Client: The target is ribonuclease VapC, from bacteria: MNIAIDTNALVDFFRGKTPIKFELQKHEKIYTPLIVIAELRAGFLCGKKGLENEKLLTRFLGSPRTEILLPDEDTTHHYAKLFQQLRSQGTPIPTNDLWIGALCLQHDLALLSSDKHFATIPQLILL

The starting antibody Fv, numbered sequentially along each heavy (HC) and light (LC) chain, is: VH: EVQLQQSGPVLVKPGASVKISCKASGYTLTFFDMHWVRQSNGKSLEWIGRIDTFKGSTSYKHNFKDKASLTVDKSSSTAYMELHSLTSEDSAVYYCARQNLDYWGQGTTLTVSS VL: QAVVTQESALTTSPGETVTLTCRSSTGGVATRYTANWVQEKPDHLFTGLIAGTIKRLPGVPARFSGSLIGDKAALTITGAQTEDEAIYFCALIYRKIWVFGGGTKLTVL

Computed backbone of the complex, before any changes:
């Protein structure tokens, strides 16, 4: 199936963790939300191995199996809907996660993530 | 408690149109997509289509795109399916089902008979 | 057009493990498709069991699990119970189009 990947799952992949490697091999297309790339690069610039980590990211994004997932105006409708839903549930999530969730719901993508915040979204298929 | 309450059974003649309702309660209709499915002869299921209940955008199986029209009335929390140019082959039980097919309506029996 | 195939009928006993399968005539179940599993009990009582091939839907008993076995989607009932006697449908999803299988009648004796 086509999936999206969040920041922490992609970090685990770069560190060579076996369960994440096998999970990524199962899927035809892996979408990386733009905000995930921003979070990774912010971390690279704050850390000591920034150049090494940027090489890993660039190689990953250069794969024909990967694609960057960009928000558009339609994404804002999914964002607003999800924001209202989570507020009415009493389970708000961080803004960056809200963008990731909105993109997943907009594009019918399962999300590969260990972040428990996404478990509060009942319509989202969380891997 | 999530419930999808559908309109009652319908008997019509060939060539007619019919509109089936699916009223949602126990959740906010516009947060979840709605699917429509039919069951013929009490056994086989056919997916008809899906509507984004917030935006109104639709997807249909190819053979239903000229047969079915999906809409939503947000103010009454009700999804609708209109079926056009009915024939006896359209006789079936029709269901609404919430996103991921987790909750289903009770079904609406449609009989098309001359 | 893909044909989605399931076993027509299976019989099991209380406490046994049974696995239902779902395949596509065009392949790609493990790679391109996702699978959903739905239960139909008497009087047209439909409930969802599995979405996204592996994800158990909320409120579904833990004895139900979804998996892949080769290029087939699988629904496994670990420790079948008499109330699990039902018809089980898979649906395969590709590019927002859903195709149902013919259903498997599970008998629990």
């Amino acid at each position: 199936m086509n999936i999206a990947i969040d920041t922490n799952a992609l970090v685990d992949f770069f560190r060579g963790k076996t369960p994440i490697k096998f999970e990524l091999q199962k899927h035809e297309k892996i979408y990386t939300p733009l905000i995930v790339i921003a979070e990774l690069r912010a971390g690279f610039l704050c850390g000591k191995k920034g150049l090494e980590n940027e090489k890993l990211l660039t190689r990953f994004l250069g794969s024909p199996r990967t694609e960057i997932l960009l928000p558009d105006e339609d994404t804002t409708h999914h964002y607003a809907k999800l924001f209202q839903q989570l507020r009415s549930q009493g389970t708000p999530i961080p803004t960056n996660d809200l963008w990731i969730g909105a993109l997943c719901l907009q594009h019918d993508l399962a999300l590969l993530s260990s972040d428990k915040h996404f478990a509060t979204i009942p319509q989202l298929i969380l891997l | 408690e999530v419930q999808l309450q559908q309109s009652g059974p319908v008997l019509v003649k060939p060539g007619a149109s019919v509109k089936i309702s699916c009223k949602a309660s126990g959740y906010t209709l516009t947060f979840f997509d709605m699917h429509w499915v039919r069951q013929s002869n009490g056994k086989s299921l056919e997916w008809i289509g899906r509507i984004d209940t917030f935006k109104g955008s639709t997807s249909y199986k190819h053979n239903f795109k000229d047969k079915a029209s999906l809409t939503v009335d947000k103010s009454s929390s009700t999804a609708y399916m209109e079926l056009h140019s009915l024939t006896s082959e359209d006789s079936a039980v029709y269901y609404c089902a919430r996103q991921n097919l987790d909750y289903w309506g009770q079904g609406t029996t449609l009989t098309v008979s001359s | 057009q893909a044909v989605v195939t399931q076993e027509s009928a299976l019989t099991t006993s209380p406490g046994e493990t049974v696995t239902l399968t779902c395949r596509s005539s065009t392949g790609g179940v493990a790679t391109r498709y996702t699978a959903n599993w739905v239960q139909e009990k008497p009087d047209h009582l439909f409930t969802g069991l599995i979405a996204g091939t592996i994800k158990r839907l909320p409120g579904v008993p833990a004895r139900f699990s979804g998996s892949l076995i080769g290029d087939k989607a699988a629904l496994t009932i670990t420790g079948a119970q008499t109330e699990d006697e039902a018809i089980y449908f898979c649906a395969l999803i590709y590019r927002k189009i859903w195709v149902f299988g013919g259903g498997t009648k599970l008998t629990v004796l």

Consultant: All structures and binding changes here are predicted, not measured.

Client: Round 1 is HC Phe31Asn + LC Thr31Asp + LC Tyr33Phe. In CDR-H1, Phe31 lies against the target's helical Lys81, Gln84 and Gln85; both LC residues meet target Met1. Indicate whether this raises, lowers or preserves binding.

Consultant: Lowers it sharply, the predictions say, leaving no reliable pose. Shrinking the ring may cost packing, but the edits can't be separated.

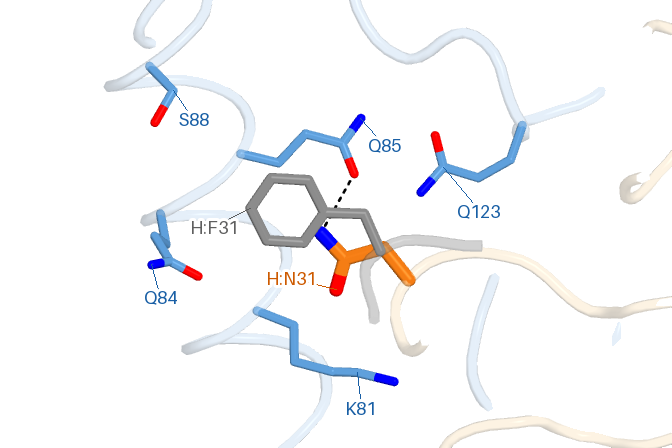
HC Phe31Asn near target Lys81, Gln84 and Gln85, with the old side chain gray, the new orange and the target blue. Dashes in these pictures mark polar contacts in a single prediction; a bond that most other predictions lack is treated as absent in the text.

Client: HC Phe32 rests on target Pro122 and Gln123, LC Thr34 on Met1, and LC Ile54 on Leu127. What happens with HC Phe32Val + LC Thr34Val + LC Ile54Lys?

Consultant: Predicted binding gets much weaker, with no dependable placement. Valine may fall short of the proline, and lysine suits a leucine neighbour poorly.

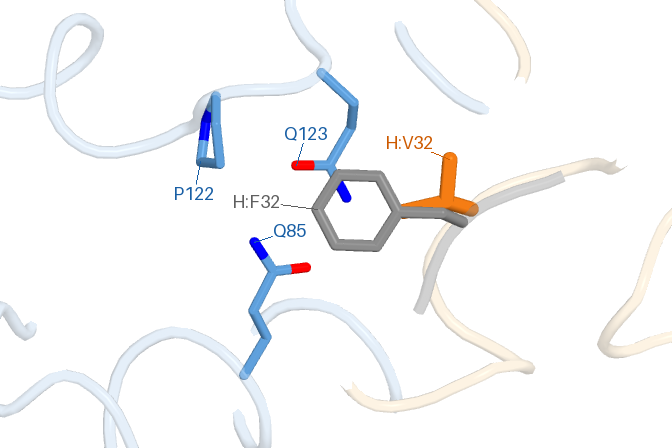
HC Phe32Val, overlaid on the incumbent's pose, near target Pro122 and Gln123.

Client: HC Lys55 forms a salt bridge with target Asp74, HC Asn100 hydrogen-bonds to target Gln123's backbone, and LC Tyr33 grazes target Met1. Does HC Lys55Asp + HC Asn100Tyr + LC Tyr33Gln improve or worsen binding?

Consultant: Worsens it greatly in the model, which finds no convincing complex. Charge reversal beside Asp74 probably repels, and tyrosine may not fit asparagine's place.

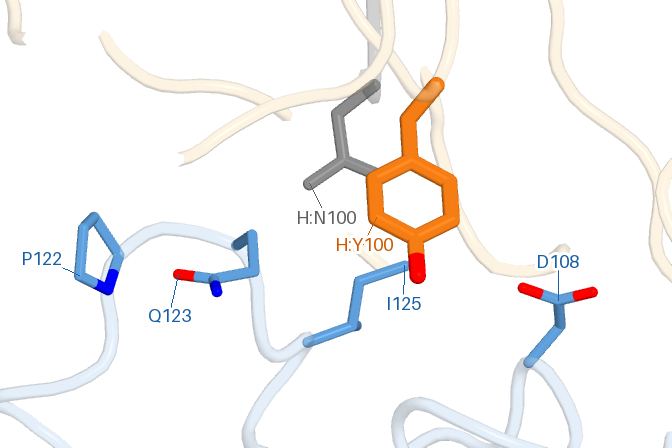
HC Asn100Tyr near target Gln123 and Ile125.

Client: Take HC Phe31Asn + LC Ala30Thr, where Phe31 lies on that helix and Ala30 brushes target Lys26. Is binding raised, lowered or preserved?

Consultant: Predicted to be lowered a long way. Without a trustworthy pose, contacts can't identify the cause.

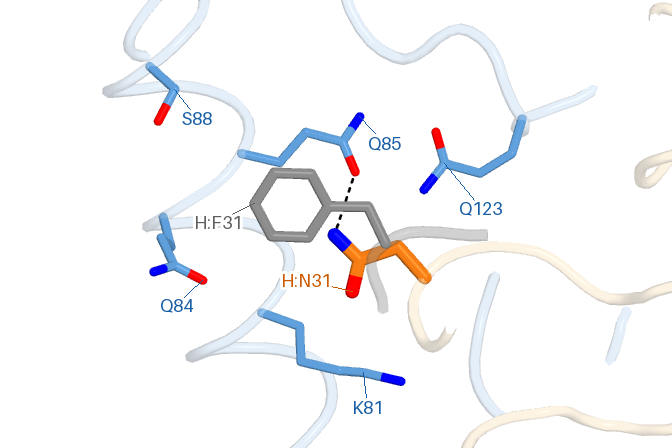
HC Phe31Asn near target Lys81, Gln84 and Gln85.

Client: What happens if we go with HC Phe31Asn + LC Trp98Gly? Besides its helix packing, Phe31 has a backbone hydrogen bond to target Gln123; Trp98, in CDR-L3, has no steady contact.

Consultant: Predicted binding improves, making this the incumbent. Asn31 keeps Gln85 and the Gln123 bond, while Gly98 makes no lasting contact. HC Lys55 gains target His77, HC Asn100 gains target Ile125, and LC Ala30 takes over LC Thr31's backbone bond to target Met1. HC Asp52 loses its salt bridge to target Lys81, but HC Asp33 no longer crowds target Asp108's like charge. Since Asn31 fared badly with other partners, removing the tryptophan may let the binder settle differently.

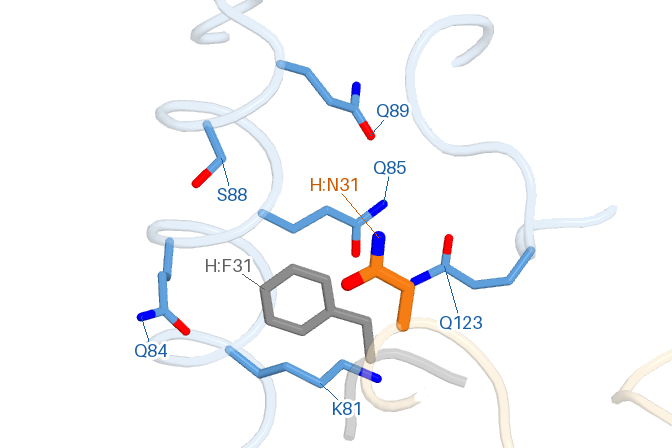
HC Phe31Asn near target Gln85 and Gln123.

Client: HC Gln99, in CDR-H3, now skims target Leu105, Asp108 and Gln123; LC Arg95 has no stable contact. Can you tell me whether HC Gln99Glu + LC Arg95Asp improves or worsens binding?

Consultant: Worsens it, by prediction. Both new acids sit near Asp108, and LC Thr34 loses target Met1. Repulsion plausibly outweighs a salt bridge gained between LC Lys96 and Asp108.

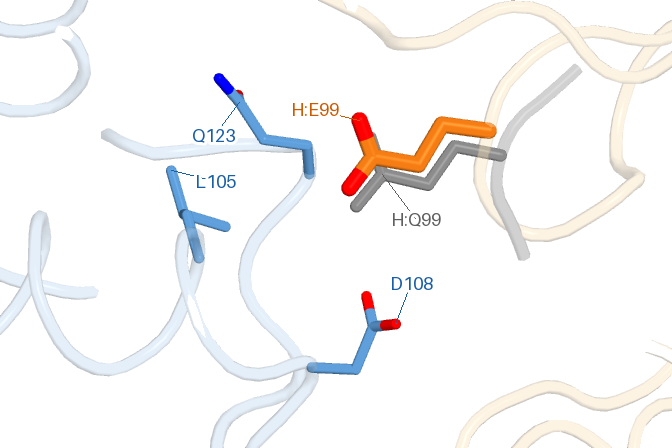
HC Gln99Glu near target Leu105, Asp108 and Gln123.

Client: LC Lys96 hydrogen-bonds to target Leu105's backbone and leans on Asp108; HC Thr58 and LC Gly98 lack steady contacts. Indicate how HC Thr58Ala + LC Lys96Arg + LC Gly98Ala affects binding.

Consultant: Lowers it, as modelled. Neither alanine engages, and Arg96 only brushes target Leu105, Gln106 and Asp108. The charge survives, but the broader tip may not fit lysine's bonding site.

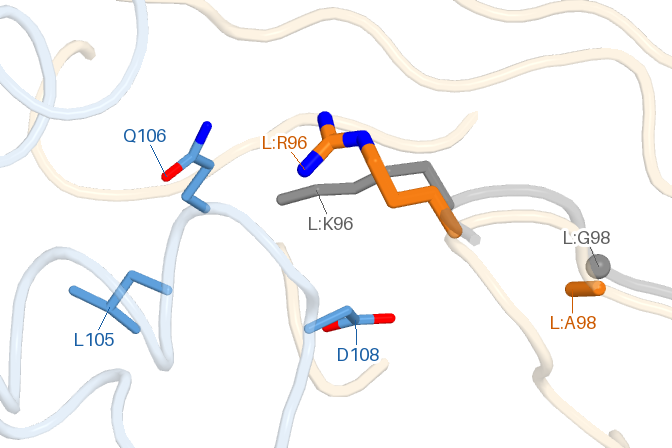
LC Lys96Arg + LC Gly98Ala near target Leu105, Gln106 and Asp108.

Client: In CDR-H2, Arg50 pairs with target Asp108 and Phe54 lies against target Lys81. What happens with HC Arg50Val + HC Phe54Tyr?

Consultant: Expected binding gets far weaker, with no credible pose. Valine can't form the salt bridge, the likelier culprit, though tyrosine's hydroxyl could contribute.

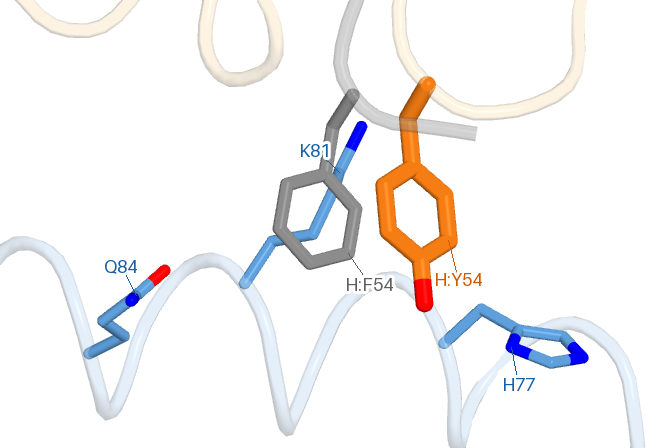
HC Phe54Tyr near target His77, Lys81 and Gln84.

Client: HC Phe54 covers target Lys81. LC Thr31 meets target Asn2 and Glu28, while LC Lys55 rests on target Ile125 and hydrogen-bonds to Leu126's backbone. Does HC Phe54Glu + LC Thr31Ser + LC Lys55Leu help or hurt?

Consultant: Hurts badly in the predictions; placement becomes uncertain. Leucine's side chain can't hydrogen-bond, and Lys81 may be better served by a ring along its carbon chain than by an opposite charge.

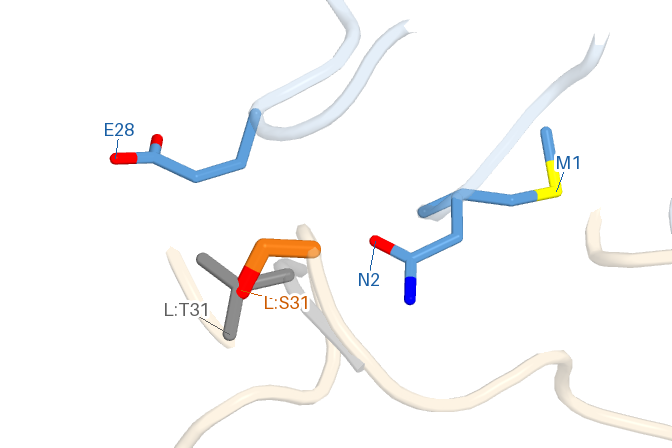
LC Thr31Ser, overlaid on the incumbent's pose, near target Met1, Asn2 and Glu28.

Client: Consider HC Phe32Leu + HC Phe54Asp + LC Tyr94Ile. The phenylalanines cover target Pro122, Gln123 and Lys81; Tyr94 grazes target Asn2. Is binding raised, lowered or preserved?

Consultant: Lowered steeply, as computed, without a reliable complex. Removing three rings probably sacrifices too much packing.

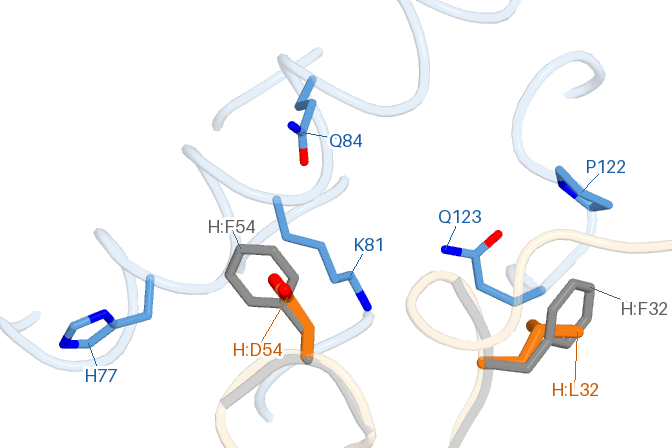
HC Phe54Asp + HC Phe32Leu, overlaid on the incumbent's pose, near target Lys81, Pro122 and Gln123.

Client: In CDR-L2, Gly52 skims target Met1 and Ile125, and Thr53 presses on Met1. What happens with LC Gly52Ser + LC Thr53Glu?

Consultant: Predicted binding weakens greatly, and no pose is dependable. This greasy patch may have little tolerance for added bulk or charge.

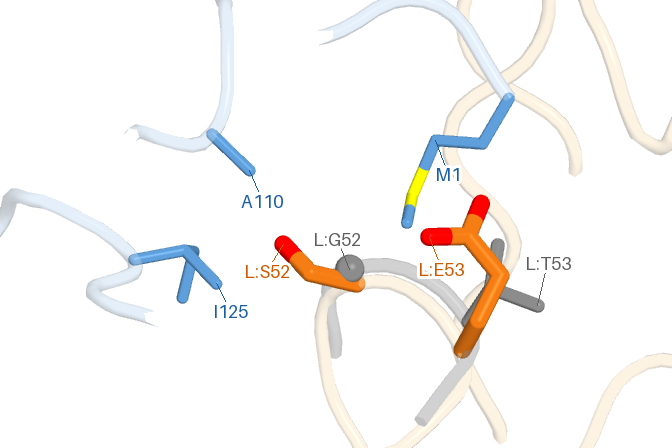
LC Gly52Ser + LC Thr53Glu, overlaid on the incumbent's pose, near target Met1 and Ile125.

Client: HC Thr30 brushes target Lys81, and LC Ile54 sits on target Leu127. Does HC Thr30Ala + LC Ile54Phe improve or worsen binding?

Consultant: Worsens it in the model. Ala30 still brushes Lys81, while Phe54 trades Leu127 for target Met1, Lys26 and His27. These contacts don't explain the drop.

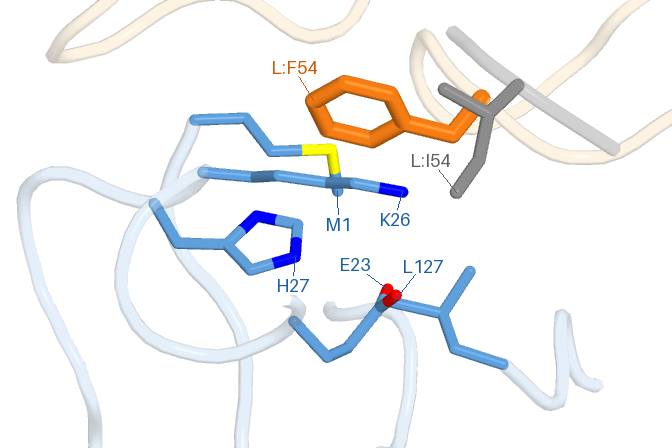
LC Ile54Phe near target Met1, Lys26, His27 and Leu127.

Client: LC Tyr94 grazes target Asn2, and LC Lys96 holds target Leu105 and Asp108. Indicate what LC Tyr94Thr + LC Lys96His does to binding.

Consultant: Lowers it severely, by prediction, with no convincing placement. Histidine, shorter and mostly neutral, probably can't replace lysine here.

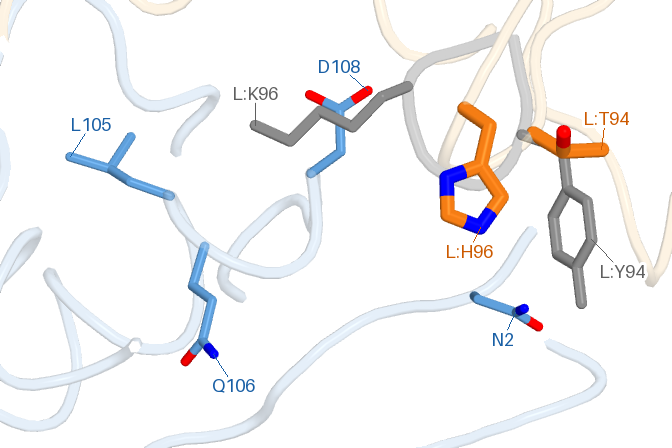
LC Lys96His + LC Tyr94Thr, overlaid on the incumbent's pose, near target Asn2, Leu105 and Asp108.

Client: What happens with HC Phe32Leu + LC Tyr33Phe + LC Gly52Ser? Phe32 covers target Pro122 and Gln123; the others lightly touch target Met1, and Gly52 also Ile125.

Consultant: Modelled binding gets much weaker, lacking a trustworthy pose. Each edit has appeared in another steep decline, so none can be singled out.

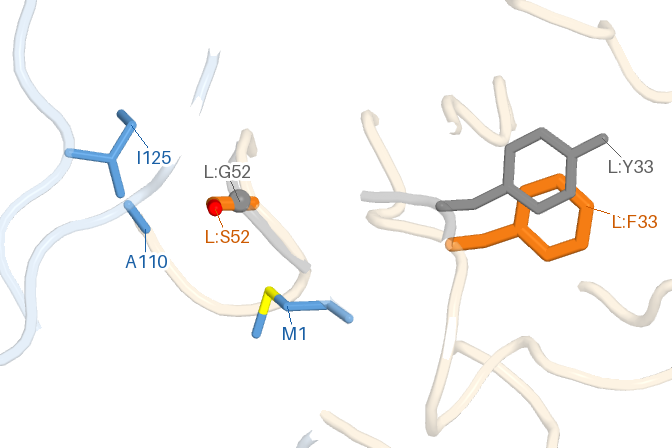
LC Gly52Ser + LC Tyr33Phe near target Met1 and Ile125.

Client: With HC Phe32 on that same loop and LC framework Ala51 just reaching target Ile125, does HC Phe32Tyr + LC Ala51Phe improve or worsen binding?

Consultant: Worsens it greatly, as predicted. Tyr32 keeps Gln123 but loses Pro122. Phe51 lies against Ile125, while HC Asn100 loses that residue and LC Ile54 loses target Leu127. The extra bulk may shift the binder, and new HC bonds to target Lys81 don't compensate.

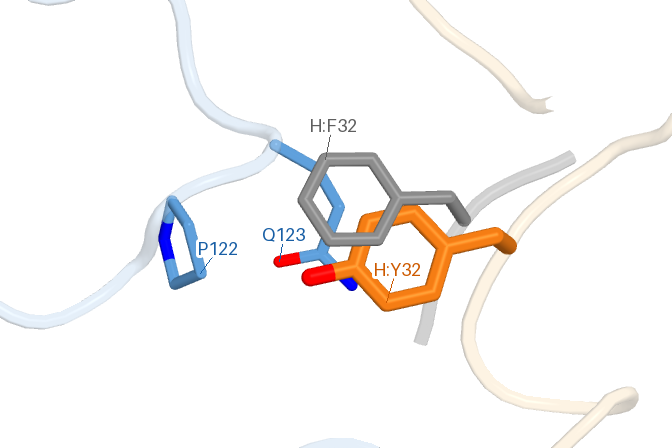
HC Phe32Tyr near target Pro122 and Gln123.

Client: HC Asn31 meets target Gln85 and Gln123; LC Lys96 holds target Leu105 and Asp108. Indicate whether HC Asn31Phe + LC Lys96Arg raises, lowers or preserves binding.

Consultant: Lowers it, in the predictions. Phe31 makes the same contacts as asparagine, whereas Arg96 again loses the Leu105 bond and only skims Asp108. That makes arginine the likelier cause.

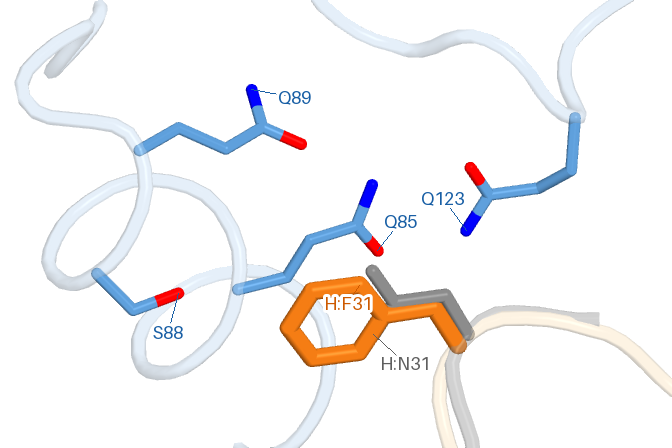
HC Asn31Phe near target Gln85 and Gln123.

Client: LC Thr31 has a backbone bond to target Asn2 and rests on Glu28, LC Tyr33 grazes target Met1, and LC Ile54 sits on target Leu127. What happens with LC Thr31His + LC Tyr33Trp + LC Ile54Phe?

Consultant: Predicted binding improves, giving a new incumbent. His31 both hydrogen-bonds to Glu28 and lies against it, Trp33 still only grazes Met1, and Phe54 covers target Met1, Lys26 and His27. Phe54 made those contacts in a weaker design too, so histidine's bond is a plausible contributor, though no edit is isolated.

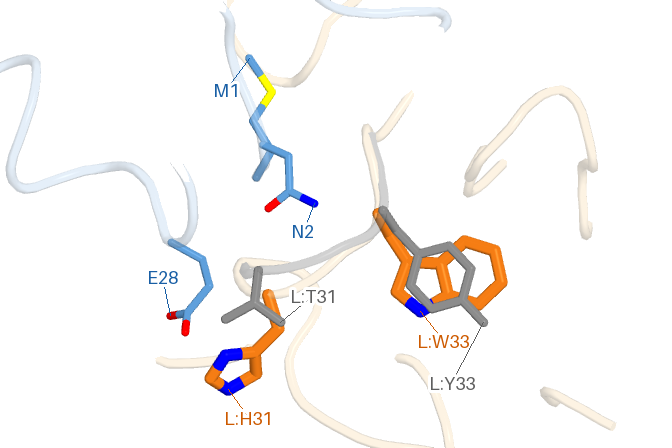
LC Thr31His + LC Tyr33Trp near target Met1, Asn2 and Glu28.

Client: Which design is best overall?

Consultant: That one, predicted to bind far better than the start, with a confidently modelled interface. It carries HC Phe31Asn + LC Thr31His + LC Tyr33Trp + LC Ile54Phe + LC Trp98Gly: VH: EVQLQQSGPVLVKPGASVKISCKASGYTLTNFDMHWVRQSNGKSLEWIGRIDTFKGSTSYKHNFKDKASLTVDKSSSTAYMELHSLTSEDSAVYYCARQNLDYWGQGTTLTVSS VL: QAVVTQESALTTSPGETVTLTCRSSTGGVAHRWTANWVQEKPDHLFTGLIAGTFKRLPGVPARFSGSLIGDKAALTITGAQTEDEAIYFCALIYRKIGVFGGGTKLTVL

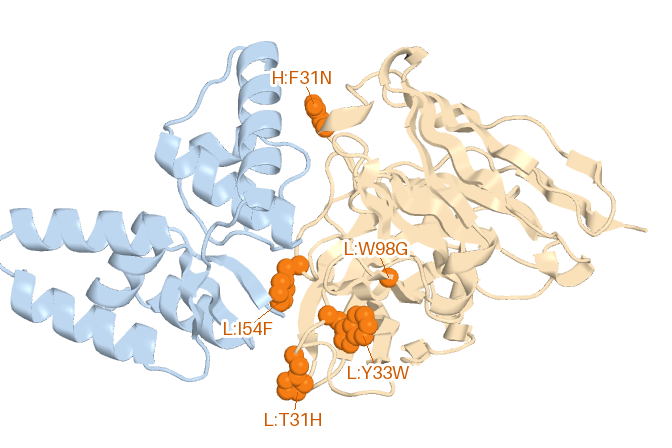
The final complex, target pale blue and binder pale orange, with changed side chains as orange spheres.

Client: What does this target want from a binder?

Consultant: The predictions favor positive charges facing its acids: HC Arg50 and LC Lys96 at Asp108, and HC Lys55 at Asp74. They favor phenylalanine at HC 32 on target Pro122 and Gln123, and at HC 54 on target Lys81. Hydrogen bonds come from HC Asn100 and LC Lys55 to the backbone of target Gln123 and Leu126, and from LC His31 to target Glu28. Around target Met1 and Ile125, keep LC Ala51 and Gly52 small; LC Phe54 is accommodated nearby, and glycine at LC 98 accompanies the better designs.

They disfavor acids near target Asp74 or Asp108, replacing either HC phenylalanine, and even arginine for LC Lys96. Because the edits came in groups, each single-position preference remains an inference.